The target was a glycoside hydrolase family 20 zincin-like fold domain-containing protein from Muribaculum intestinale.

Target sequence, possibly a single domain: MQGQITLVRDGKPQSRIVVNSDSPVDRRAADLLQDFVGRISDAKLPVVESKKLKKGDVVIGQGSTEGLTEDGFRLADGDGILYISSGGDKGTFNGVVQLLEDYLGVQYYAADAEDESLQFIVYNHF

Starting nanobody, numbered sequentially along the chain: EVQLVESGGGLVQAGGSLRLSCVASGITVSTSILAWYRQPPGNERDWVATILRRRILYADSVKGRFTVSRDNAKNTLYLQMNSLEPEDTATYYCWDEMNNIWGQGTLVTVSS

All structures and binding outcomes here were predicted, with no experimental measurement behind them.

## Trial 1: I33Y/N100D

I33Y/N100D left predicted stability essentially unchanged. In the binder's CDR1, Y33 kept isoleucine's packing against target F93 and V97 and added a hydrogen bond to N94. In CDR3, D100 settled against target R28, which asparagine had only grazed. Binder L52 lost contact with target F36 and L100, however, perhaps offsetting the gains. The starting design remained the incumbent, the best so far.

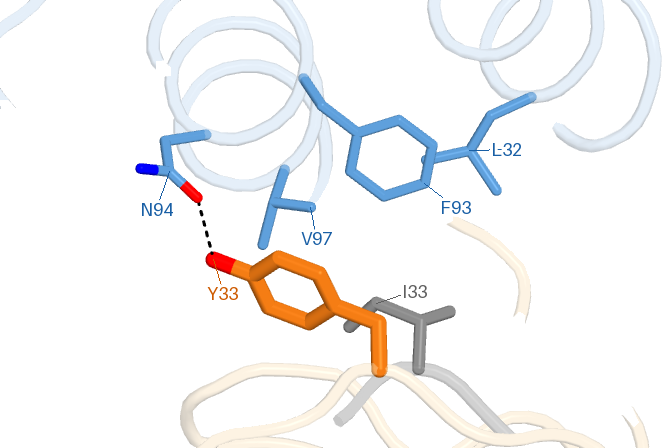
I33Y near target F93, N94 and V97, with the old side chain gray, the new one orange and target residues blue. The close-ups each come from a single predicted structure, whose polar contacts are dashed; the text counts only contacts that most of the models share.

## Trial 2: L57F

L57F was predicted to destabilize the complex severely and was discarded. In CDR2, leucine had rested on the target's helical residues F36 and I40, whereas phenylalanine reached only F36. Binder R53 also lost its salt bridge to target D102. The rigid ring may have fitted this hydrophobic patch poorly.

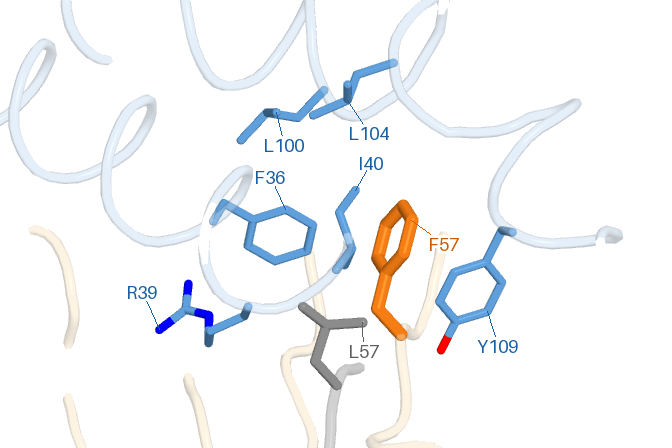
L57F beside target F36, R39 and I40.

## Trial 3: R53Y/E97K

For R53Y/E97K, the predicted effect was strongly negative, and the incumbent stayed. Binder R53 had formed a salt bridge with target D102, which tyrosine cannot do. Binder E97 had lain against target L32 and F93, close to the like-charged D35. Reversing that charge might have seemed helpful, but the variant could not be placed reliably, leaving the cause unresolved.

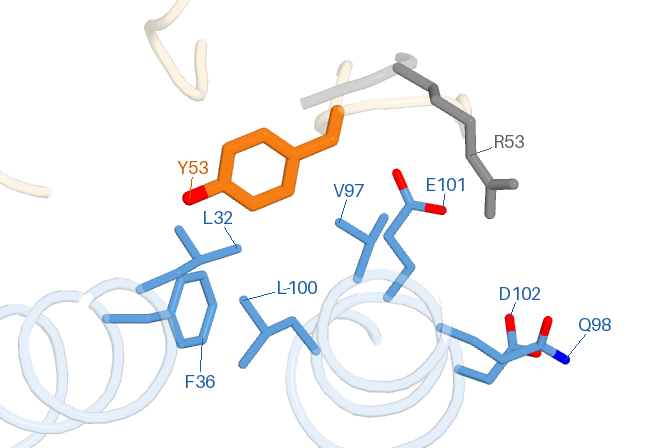
R53Y with target V97, E101 and D102.

## Trial 4: I33L

I33L was predicted to destabilize the complex greatly and was rejected. Isoleucine had packed against target F93 and V97, but its isomer yielded no trustworthy binding arrangement. Since the larger tyrosine had been tolerated in trial 1, bulk alone was an unlikely cause, and the contacts offered no explanation.

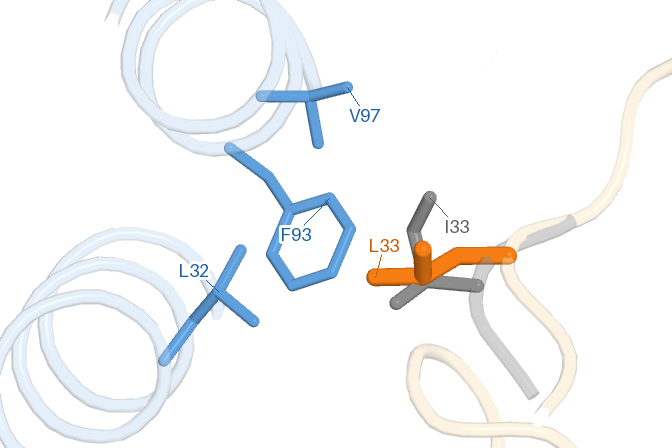
I33L next to target L32, F93 and V97.

## Trial 5: R55G/M98Q

The predicted effect of R55G/M98Q was negative, so neither mutation was kept. In CDR2, glycine preserved a backbone hydrogen bond to target E101 but gave up arginine's packing on F36 and its bond to the target's L100 backbone. In CDR3, methionine had touched target K90 and F93, while the more polar glutamine retained only F93. Either loss could have mattered.

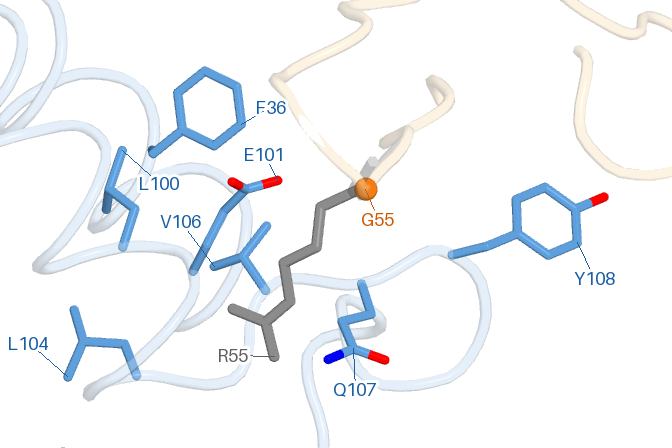
R55G near target F36, L100 and E101.

## Trial 6: L57M/W95E

L57M/W95E was predicted to stabilize the complex and became the incumbent. Flexible M57 maintained leucine's contacts with target F36 and I40. In CDR3, a tryptophan that had scarcely reached target R28 gave way to a glutamate that formed a salt bridge with it. Binder E97 also no longer sat near target D35. Better charge pairing was a plausible explanation, although neither mutation was tested alone.

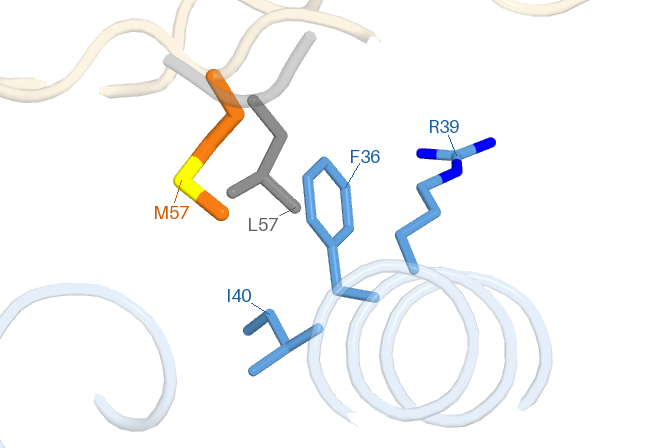
L57M against target F36, R39 and I40.

## Trial 7: I33R/L52E

With I33R/L52E, the predicted effect was sharply negative, and the pair was dropped. No dependable model of the complex emerged. Binder I33 had covered target F93 and V97, and binder L52 had leaned on target E101. A charge on the hydrophobic patch or repulsion between glutamates could each have been responsible.

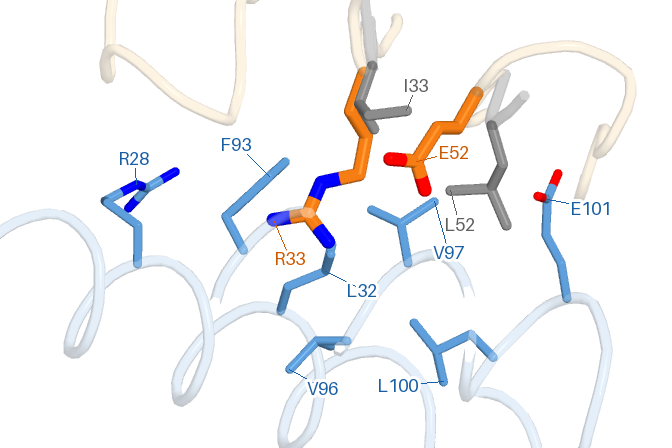
L52E and I33R, with the variant overlaid on the earlier design's pose, near target F93, V97 and E101.

## Trial 8: R55G

R55G, this time alone, had a positive predicted effect and joined L57M/W95E in the incumbent. Glycine surrendered arginine's side-chain contacts with target E101 but kept the backbone hydrogen bond. Binder L52 and M57 both gained contact with target V106, and M57 also reached R39, suggesting that glycine let CDR2 settle more snugly. The contrast with trial 5 could have reflected either M98Q or the different background.

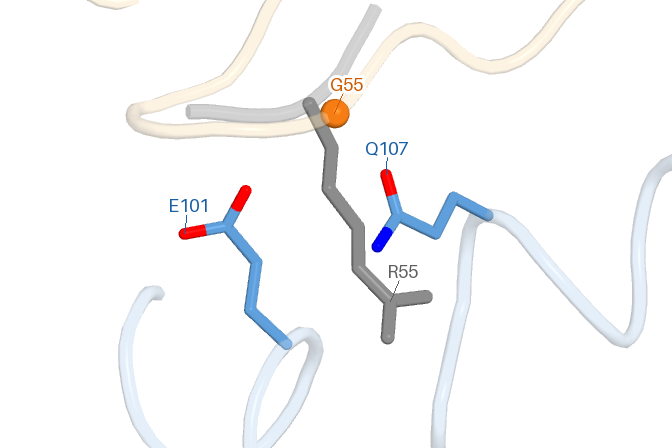
R55G beside target E101 and Q107.

## Trial 9: G55Q

G55Q made no appreciable difference to predicted stability, and glycine stayed. Glutamine kept the backbone bond to target E101 and added packing and hydrogen bonds with E101 and Y109. However, the nanobody shifted, and its L52 and M57 lost target V106. The new contacts apparently just compensated for the old.

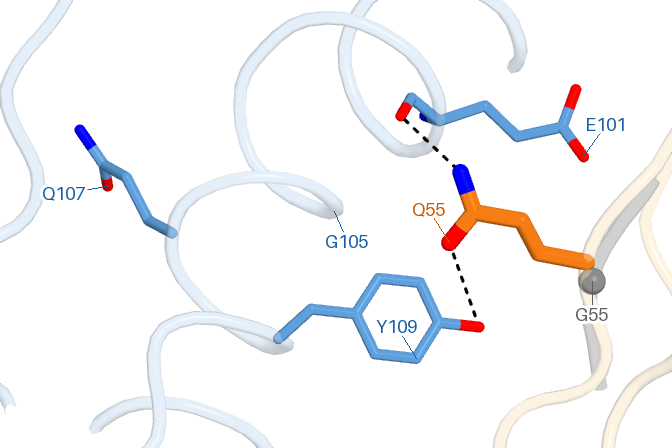
G55Q with target E101, Q107 and Y109.

## Trial 10: T50S/L52Y

T50S/L52Y was predicted to destabilize the complex substantially and was set aside. In CDR2, serine lost threonine's contact with target F36 and merely brushed R39. Tyrosine retained leucine's contacts with target F36 and E101 but not V106, which binder M57 also lost. Poorer hydrophobic packing was a likely cause, though the mutations' shares were unknown.

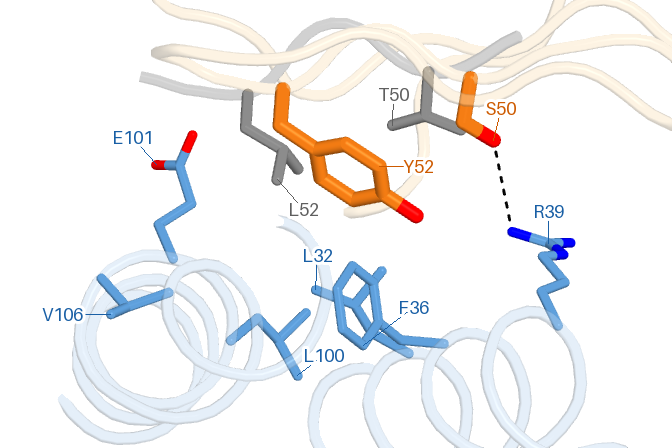
L52Y and T50S near target F36, R39, E101 and V106.

## Trial 11: M57I/M98Q

M57I/M98Q had a large negative predicted effect, leaving the incumbent in place. Binder M57 had spanned target F36, R39, I40 and V106, but the shorter, branched isoleucine touched only F36. Binder Q98 again lacked methionine's contact with target K90. The nanobody moved, and its L52 left target F36 and V106, so the mutations seemed jointly to erode the hydrophobic interface.

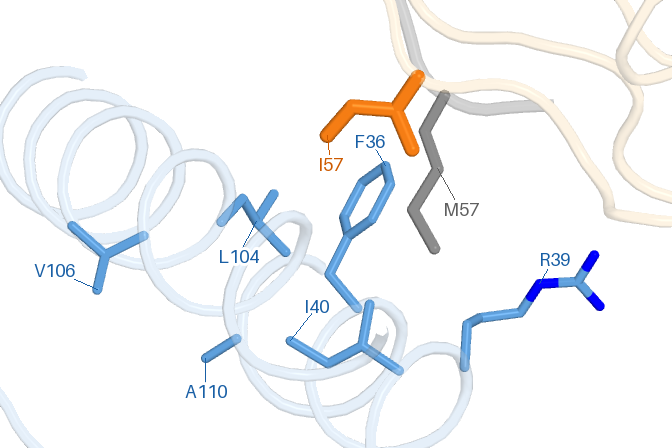
M57I beside target F36, R39, I40 and V106.

## Trial 12: I33A

The predicted effect of I33A was neutral, and it was not adopted. Alanine still touched target F93 but lost V97. As the nanobody shifted, its M57 left target V106, while its L52 picked up target L32, V97 and L100, possibly making up for the smaller side chain.

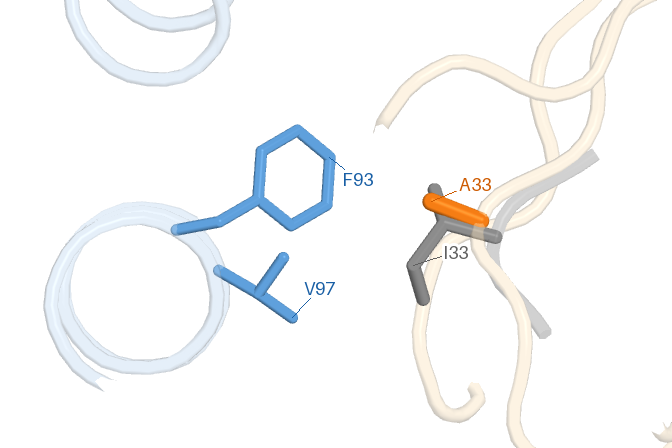
I33A next to target F93 and V97.

## Trial 13: I33V/G55F

I33V/G55F was predicted to destabilize the complex markedly and was not retained. Binder V33 kept target F93 but lost V97. Binder F55 lay against target E101 and L104 without glycine's backbone hydrogen bond, and framework Y37 lost its bond to target R39. Because alanine had been tolerated at position 33, phenylalanine was the likelier cause, though this was not isolated.

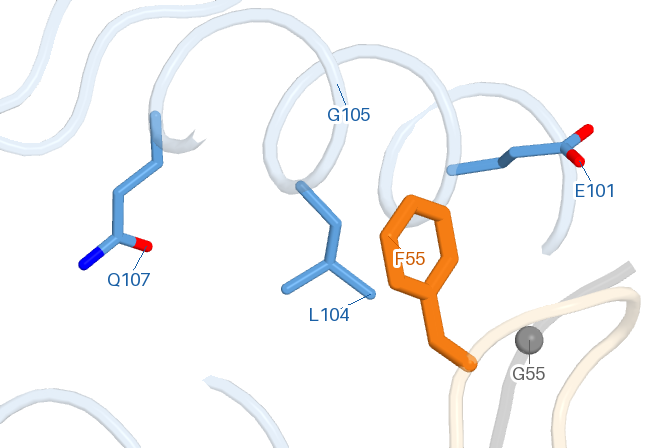
G55F near target E101 and L104.

## Trial 14: I33T

I33T was predicted neither to stabilize nor to destabilize the complex noticeably, so isoleucine stayed. Threonine, like alanine, contacted target F93 but not V97. Binder L52 gained target L100, while binder M57 lost target V106 and binder Y37 lost its hydrogen bond to target R39. That bond therefore appeared dispensable here.

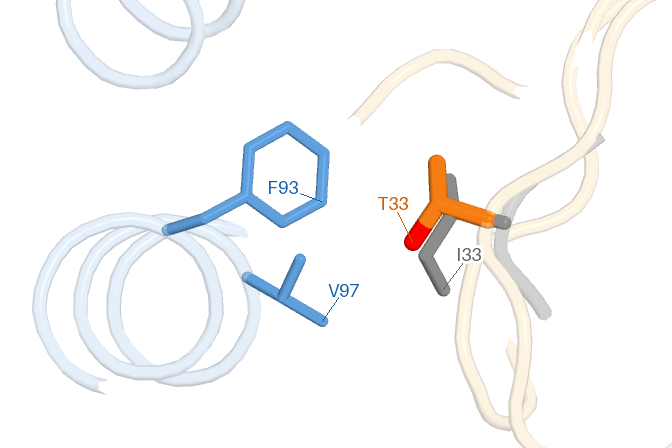
I33T against target F93 and V97.

## Trial 15: G55P

For G55P, the predicted effect was heavily negative, and glycine was retained. Proline touched target E101 and L104, but the backbone hydrogen bond to E101 disappeared. Proline lacks an amide hydrogen and restricts the backbone, which may have distorted CDR2: binder T50, L52 and R53 lost contact with target F36, V106 and Q98, respectively.

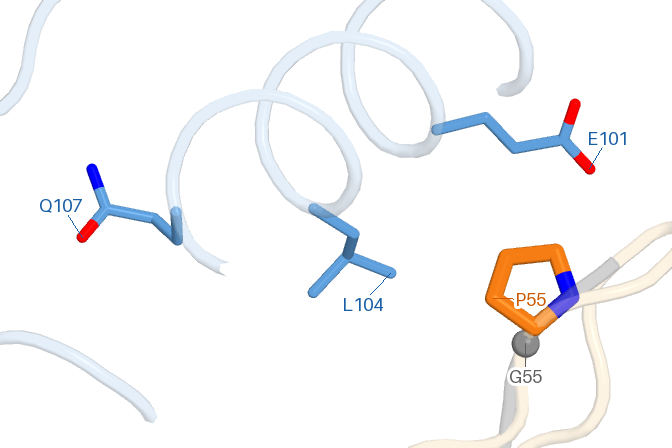
G55P with target E101, L104 and Q107.

## Trial 16: G55V

G55V was predicted to destabilize the complex considerably and was rejected. Valine kept the backbone bond to target E101 and packed against E101 and Y109, so preserving that bond was not enough. The nanobody shifted, its L52 lost target V106, and its R53 lost target V97 and Q98. Valine may have strained the loop without supplying glutamine's compensating hydrogen bonds.

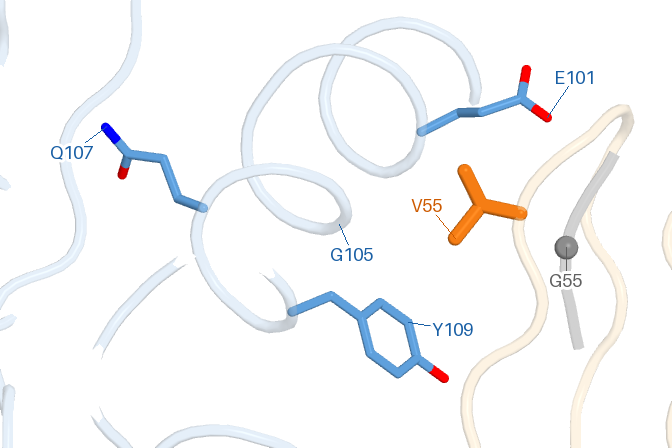
G55V near target E101, Q107 and Y109.

## Trial 17: R54I/G55V

R54I/G55V had a negative predicted effect and did not displace the incumbent. In CDR2, isoleucine kept the backbone bond to target E101 but lost arginine's packing there and its salt bridge to D102. Binder V55 again touched target E101 and Y109, while binder L52 lost target F36 and V106. The setback was milder than with G55V alone, perhaps because binder I56 gained a backbone hydrogen bond to target Y109 and binder M57 reached target Y108.

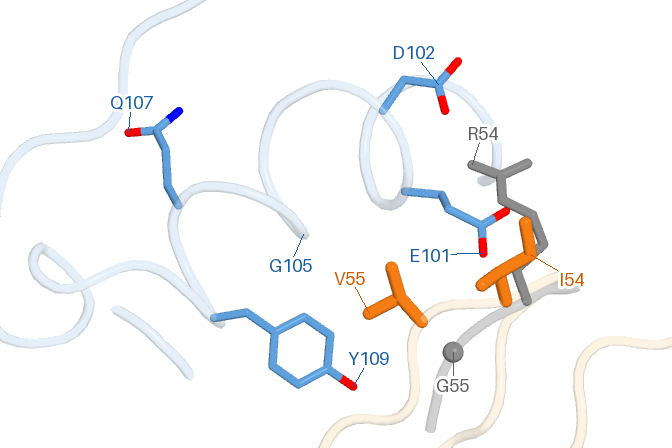
R54I and G55V beside target E101, D102 and Y109.

## The final design

The best design overall carried R55G/L57M/W95E and was predicted to form a more stable complex than the starting nanobody, with a confidently modelled interface.

Final sequence: EVQLVESGGGLVQAGGSLRLSCVASGITVSTSILAWYRQPPGNERDWVATILRRGIMYADSVKGRFTVSRDNAKNTLYLQMNSLEPEDTATYYCEDEMNNIWGQGTLVTVSS

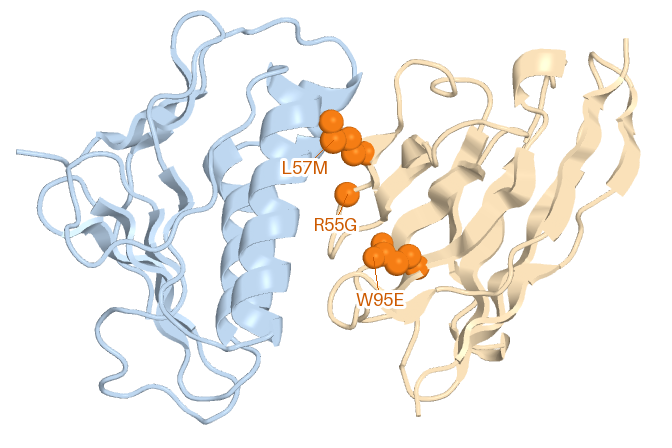
The whole final complex, with the target pale blue, the binder pale orange and side chains that differ from the start as orange spheres.

## What the target wants

The predictions favored close, nonpolar packing over target F36, I40 and V106, supplied by binder T50, L52 and a flexible M57. Phenylalanine at 57 fared poorly, as did paired mutations that included isoleucine at 57, serine at 50, or tyrosine or glutamate at 52.

They also favored complementary charges around that patch. Binder R53 and R54 paired with target E101 and D102, while binder E95 and E97 paired with target R28, although no trial isolated the value of these salt bridges. Binder M98 covered target K90 and F93, and both variants with glutamine there were predicted to be less stable.

At binder position 55, the models preferred glycine with its backbone bond to target E101, with glutamine about equal. Proline and valine were the substitutions to avoid, and probably phenylalanine too. Position 33, facing target F93 and V97, accepted alanine, threonine and, alongside N100D, tyrosine, but not leucine, and nothing tried there improved on isoleucine. Overall, the predictions favored added contacts only when the surrounding packing and charge pairing survived.